# Reading mutations in a minibinder against a BetI-type repressor domain

The target is a BetI-type transcriptional repressor C-terminal domain-containing protein from Pseudomonas.

Target sequence: MGIEGFKATWQAQIPELSKRIKANWYRQLTAVSASPTPAAATEAALIAKGYLVGLLDAEAIDEPAASLLGGYLVHIEQDVMARLGSS

Starting binder: MHFSSKVSFSSAADFEKWQKKQKKKIRKMQKRVEKKDDEKEIKELAKFIQDVTTVAQKYLRKNPEQRTPQMYGFFFFLFYIFFRVFLLLLRR

Backbone model:
Amino acid sequence: MGIEGFKATWQAQIPELSKRIKANWYRQLTAVSASPTPAAATEAALIAKGYLVGLLDAEAIDEPAASLLGGYLVHIEQDVMARLGSS
Amino acid sequence: MHFSSKVSFSSAADFEKWQKKQKKKIRKMQKRVEKKDDEKEIKELAKFIQDVTTVAQKYLRKNPEQRTPQMYGFFFFLFYIFFRVFLLLLRR
């Protein structure tokens, strides 16, 4: 399942989230997925995690929502690292 | 307060039950740390989170079919608590 499949799934599960936050989150997941190197993917993932921490601390999302969004991020990060790594 | 790294799981359901247990314990330790602001307790929580992360990473390495967004949400929880613990140490 690619980034677009993840987009449809997570957005439907948090309908109250503002349009701006949804767009920003999609942009951050896309940046991770499109990273050309492991270092770029790590950096993009840390930025995205910081964004989630900010949303959680500002109470724009609750813990279940943060866990869901964070789960998609970590999954995409792992998929990108597998793609970029060669054994 | 000791954590054993010899934990093994017979199924995904066992791992999920274990995750819920660890979340509860981490939340209790976090509340204690936030009340007392004791450096020893803060470092103990940080080590516990690292140990839990190690066990969870090992499980997902051995069970690639369980690498789902739902399962990975646990790692964001661990990252978030560890980050807040780290901020407490920087404040000191």

All structures and binding effects here are predictions from computer-modelled interfaces, not measurements.

## The binder's third helix

In the starting binder, G73 grazes target S67 and G71, F83 rests on target V53, and R84 forms a salt bridge with target D57. Is the G73L/F83Y/R84V mutant a weaker or stronger partner?

Prediction: Much weaker, with no reliable bound structure. Losing the salt bridge may contribute, though the mutations cannot be judged separately.

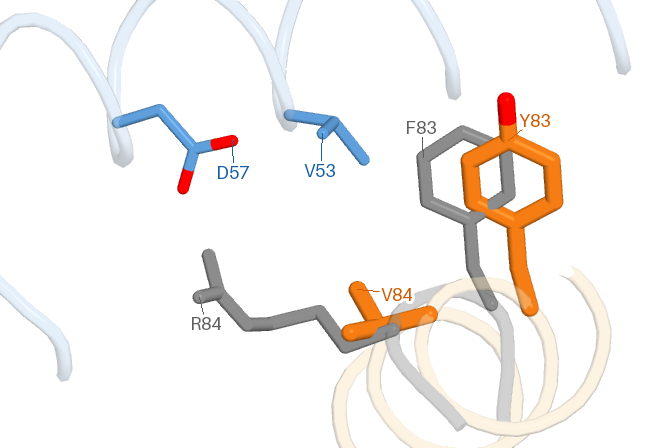
F83Y and R84V on the earlier pose near target V53 and D57, with old side chains gray, new ones orange and target residues blue. In every panel, a dashed line is a polar contact in that particular model; the text counts only contacts that most of the models share.

Binder Y72 lies against target G71, V74, H75 and Q78, and binder F79 against target K49. What do Y72F, F79K and R84Y do to binding?

Prediction: They weaken it greatly, leaving the binder's placement uncertain. Lysine may repel target K49, and tyrosine cannot replace arginine's charge.

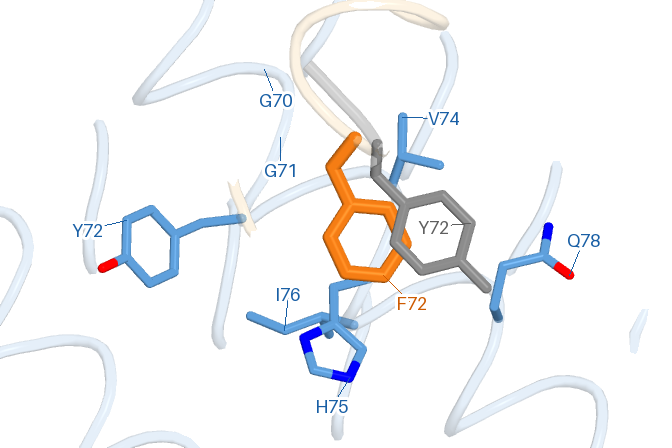
Y72F on the earlier pose near target G71, V74, H75 and Q78.

Binder F76 sits among target K49, L52, A66 and G70, while binder F74 has no lasting contact. Would F74Y, F76I and F83V make a stronger or weaker binder?

Prediction: Far weaker, with no dependable pose. Smaller, branched side chains may fail to cover the surface under the rings at 76 and 83.

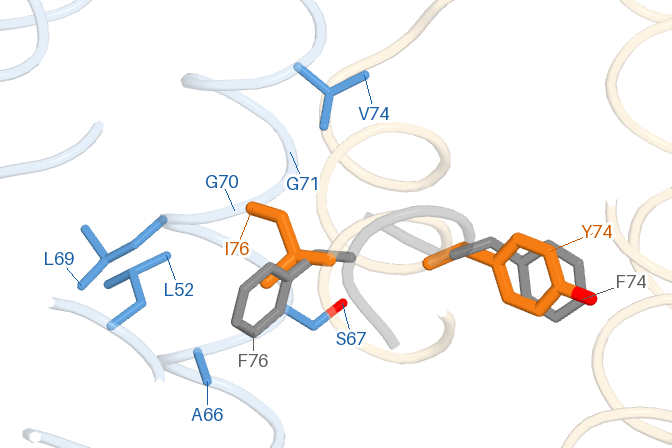
F76I and F74Y on the earlier pose near target L52, A66 and G70.

Binder P69 touches target F6, Y72 and H75. Does P69Y, together with Y72M and F76E, improve or worsen binding?

Prediction: It worsens sharply, and no convincing complex emerges. Burying glutamate in the largely nonpolar site around binder position 76 is a plausible cost.

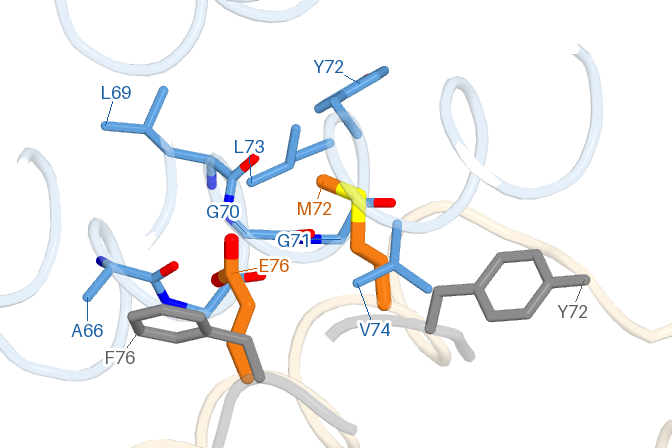
F76E and Y72M on the earlier pose near target A66, G70, G71 and V74.

Binder Y80 contacts target V53 and L56 and hydrogen-bonds to target D57; binder A13 has no stable contact. Is binding preserved, improved or reduced after A13E, G73I and Y80D?

Prediction: Greatly reduced, with no settled pose. Aspartate gives up nonpolar surface and may repel target D57. The starting binder remains the best design so far.

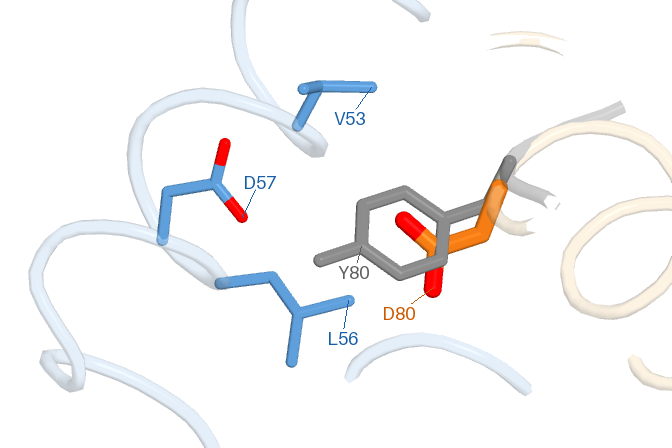
Y80D on the earlier pose near target V53, L56 and D57.

## Around target V53 and S67

Binder K47 makes no persistent contact, G73 skims target S67, and F76 reaches target L52 and its neighbors. What would you expect from K47Q, G73Q and F76W?

Prediction: Stronger binding, probably, and all three mutations carry forward. Q73 presses against target S67, while W76 keeps the old ring's contacts and adds target V53 and S67. Q47 stays unengaged, and Y80 loses its hydrogen bond to target D57. Fuller packing may explain the gain, but neither Q73 nor W76 can take sole credit.

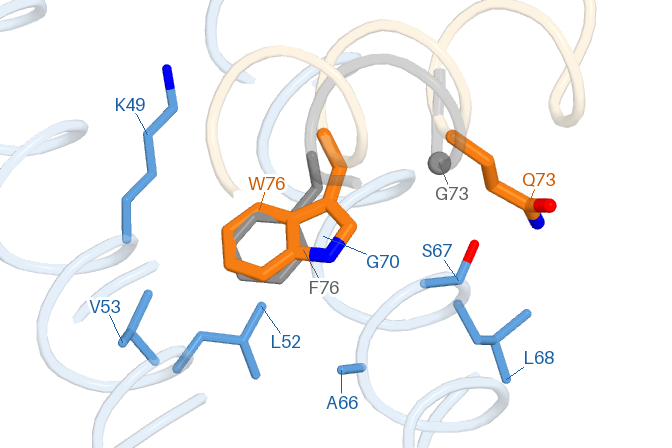
F76W and G73Q near target K49, L52, V53, A66, S67 and G70.

Binder Y80 still leans on target V53 and L56, whereas binder M1 and Q66 have no steady partners. Is the M1S/Q66N/Y80L mutant weaker or stronger?

Prediction: Stronger, it appears, making this the best design so far. L80 contacts target L56, S1 and N66 remain unengaged, and Q73 gains a hydrogen bond to target S67. With tyrosine's hydrogen bond already gone, leucine may suffice for this nonpolar patch.

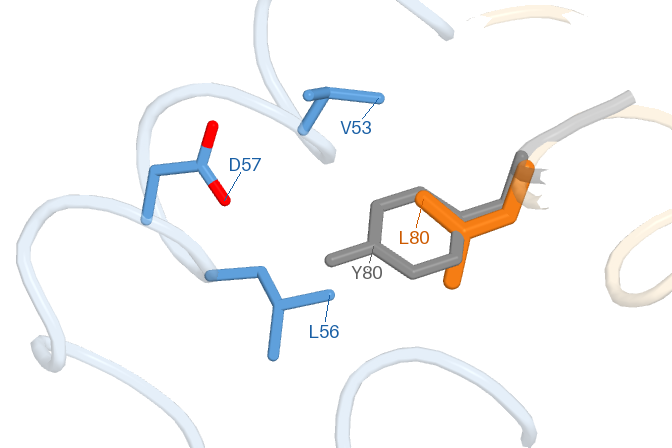
Y80L near target V53, L56 and D57.

Binder Q73 now both touches and hydrogen-bonds to target S67, while Q50 and Q57 in the binder's second helix lack regular contacts. What do Q50L, Q57E and Q73I do to binding?

Prediction: They weaken it and are dropped. I73 still touches target S67 but cannot form that hydrogen bond, which may matter. Binder R67 also loses a backbone hydrogen bond to target H75, and binder P69 leaves target Y72 and H75.

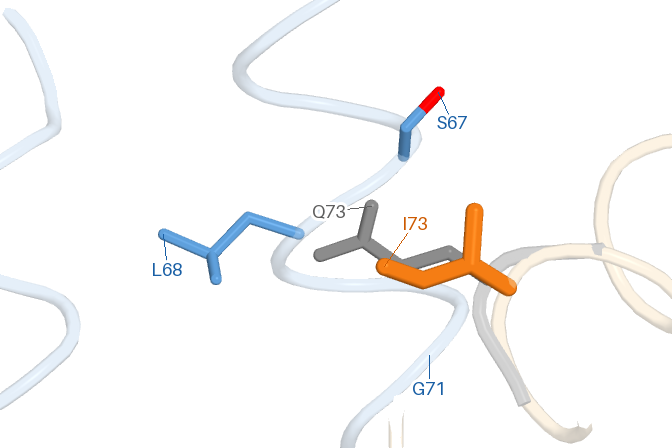
Q73I near target S67, L68 and G71.

Binder L60 has no consistent target contact. Would L60A plus Q73G, which removes the side chain lying on target S67, give a stronger or weaker binder?

Prediction: Much weaker, so neither is kept. A60 stays unengaged, G73 only brushes target S67 and G71, and the same binder R67 and P69 contacts disappear. A gap beside target S67 is a likely contributor.

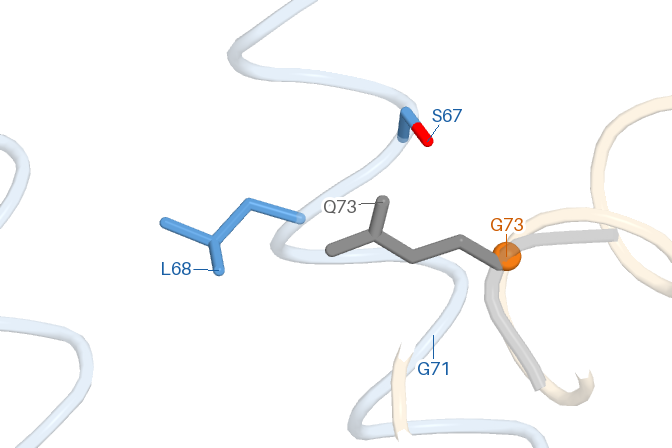
Q73G near target S67, L68 and G71.

## The interface's edge and beyond

Neither V7, in a binder loop, nor Q19, in its first helix, regularly touches the target. Do V7K and Q19M improve or worsen binding?

Prediction: They improve it, and both carry forward. Neither new residue engages the target, so the contacts do not explain the gain. The same binder R67 and P69 contacts vanish here too, suggesting they are dispensable.

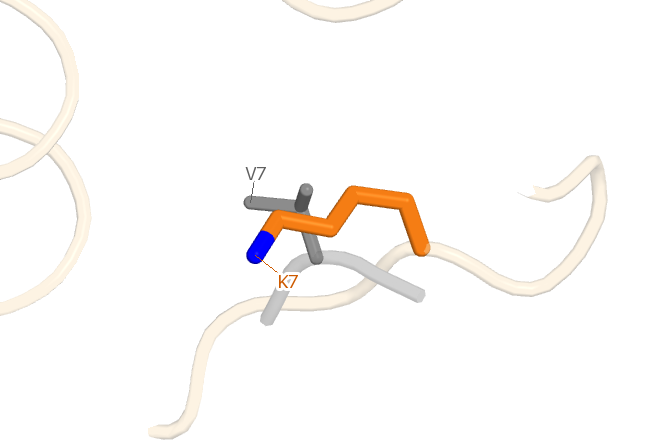
V7K, with no target residue near enough to draw.

Binder A13, D37 and L90 likewise lack stable contacts. Is binding preserved, improved or reduced following A13E, D37N and L90A?

Prediction: Preserved, probably because the replacements also stay clear of the target. The best design so far is unchanged.

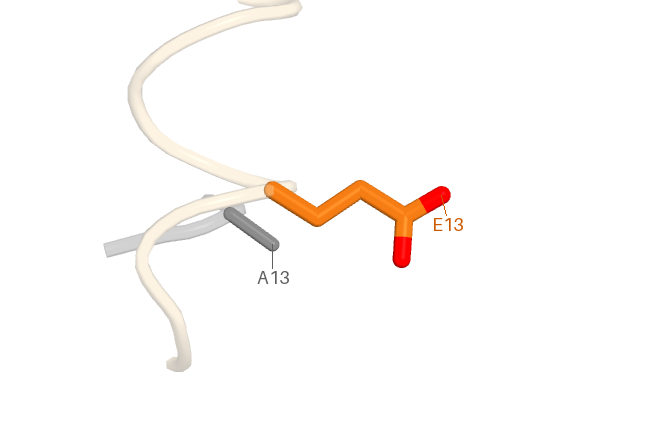
A13E, with no target residue near enough to draw.

Binder F75 now rests on target V74, L60 grazes target Q78, and K62 has no steady partner. What would you expect from L60A, K62E and F75L?

Prediction: Roughly unchanged binding, and the mutations are not kept. L75 and A60 retain the old contacts, E62 adds none, and L80 picks up target V53. Tolerance of L60A here points to Q73G as the likelier cause of their earlier joint loss.

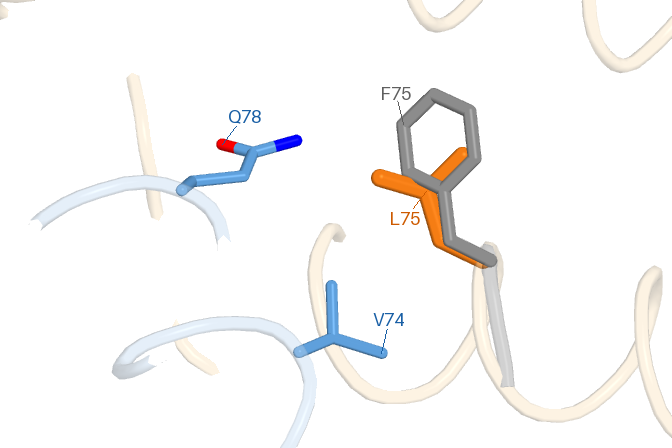
F75L near target V74 and Q78.

## The target surface from L46 to D57

Binder W76 nestles among target K49, L52, V53, A66 and G70 and hydrogen-bonds to the A66 backbone. Binder F79 covers target L46 and K49. Is the W76M/F79D mutant a weaker or stronger partner?

Prediction: Far weaker, with no trustworthy pose. Any attraction between aspartate and target K49 apparently cannot offset losing both aromatic side chains.

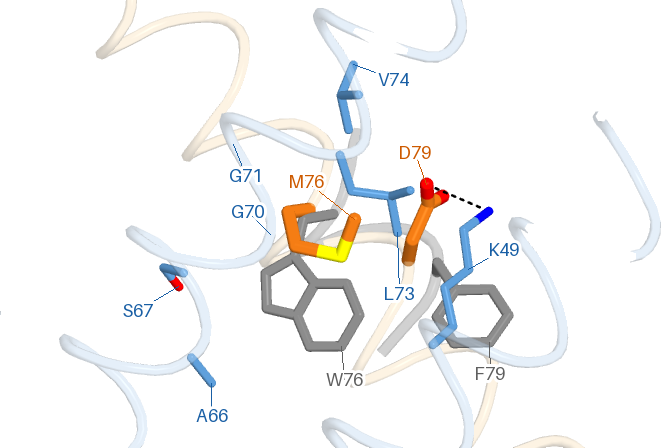
W76M and F79D on the earlier pose near target K49, A66 and G70.

Binder Q73 lies on target S67, now without a hydrogen bond, while W76 and F83 share target V53. What do Q73G, W76F and F83L do to binding?

Prediction: They weaken it severely, leaving the complex unresolved. All three side chains shrink, which probably loosens the fit.

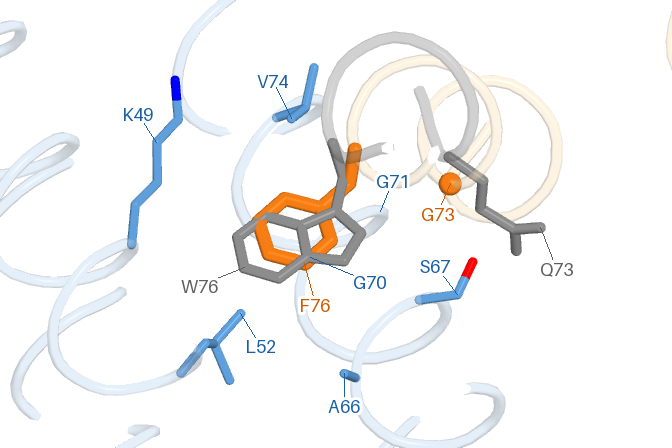
W76F and Q73G on the earlier pose near target K49, L52, A66, S67 and G70.

Binder L80 touches target L56, one helical turn from binder W76. Would L60Q, W76H and L80F make a stronger or weaker binder?

Prediction: Much weaker, with no reliable placement. Histidine is smaller and more polar than tryptophan and may fill its site poorly, though the other mutations could contribute.

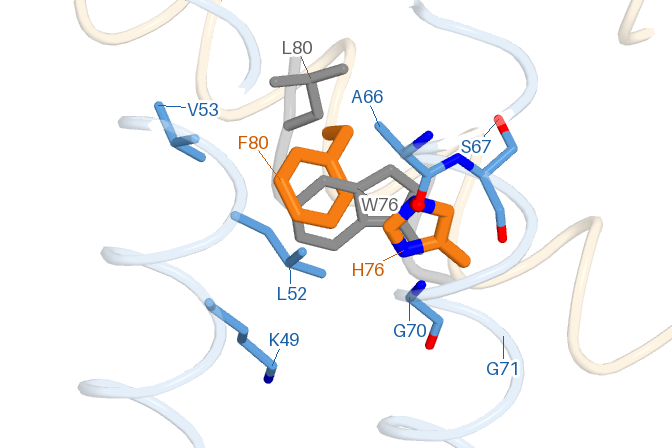
W76H and L80F on the earlier pose near target K49, L52, V53 and A66.

Binder R67 only skims target Q78, while L80 and R84 meet target L56 and D57. Do R67K, L80I and R84Q improve or worsen binding?

Prediction: They worsen it greatly, and the pose is uncertain. Lost charge pairing is a plausible cause: every mutant replacing R84 fares badly, although none changes it alone.

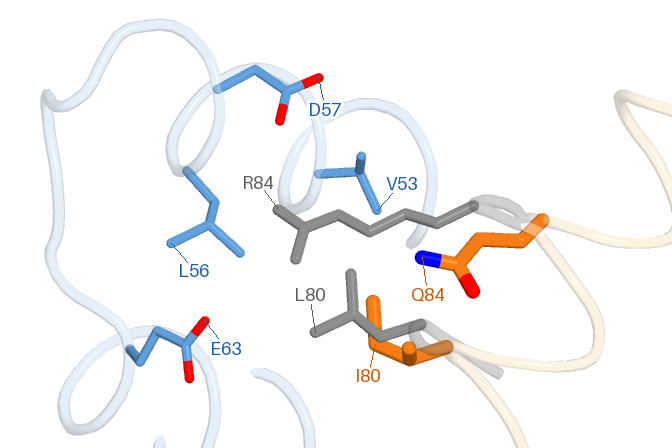
L80I and R84Q on the earlier pose near target V53, L56, D57 and E63.

Binder S4 has no lasting contact, while L80 and F83 cover target L56 and V53. Is binding preserved, improved or reduced after S4D, L80W and F83V?

Prediction: Reduced, so the mutant is set aside. D4 stays unengaged and W80 spans target V53 and L56, but V83 scarcely reaches target V53 and R84 loses its salt bridge. The bulky tryptophan may displace the arginine while valine leaves a gap.

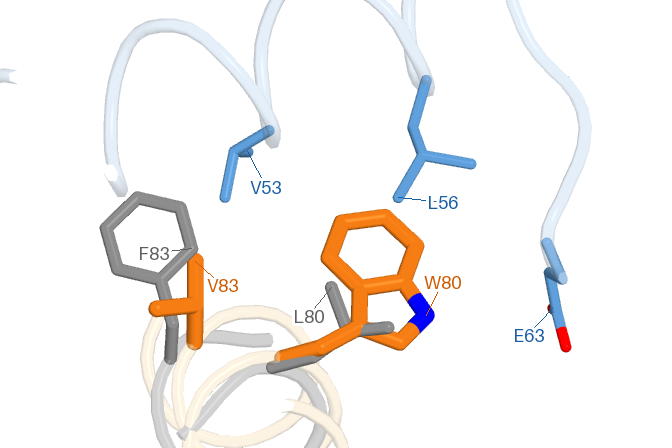
L80W and F83V near target V53, L56 and E63.

## The whole interface

The best design overall carries M1S, V7K, Q19M, K47Q, Q66N, G73Q, F76W and Y80L. It is predicted to bind far better than the starting binder, with a confidently modelled interface.

Final sequence: SHFSSKKSFSSAADFEKWMKKQKKKIRKMQKRVEKKDDEKEIKELAQFIQDVTTVAQKYLRKNPENRTPQMYQFFWFLFLIFFRVFLLLLRR

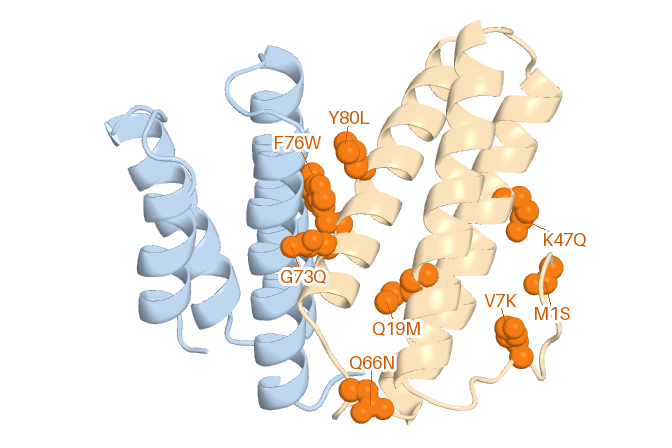
The final complex, with the target pale blue, the binder pale orange and side chains that differ from the start as orange spheres.

The predictions favor a binder whose third helix centers on a large aromatic residue, W76, filling the site between target K49, L52, V53, A66 and G70. Beside it they favor glutamine at 73 against target S67, and they retain Y72, which hydrogen-bonds to target H75. Nonpolar F79, L80 and F83 cover target L46, K49, L56 and V53, while binder position 75 appears to accept phenylalanine or leucine. Binder R27 and R84 supply positive partners for target E63 and D57.

Because the mutations come in groups, the cautions are inferences. The predictions disfavor smaller side chains at binder positions 76 and 83, glycine at 73, charged residues at 76, 79 or 80, and changes that break the salt bridge to target D57.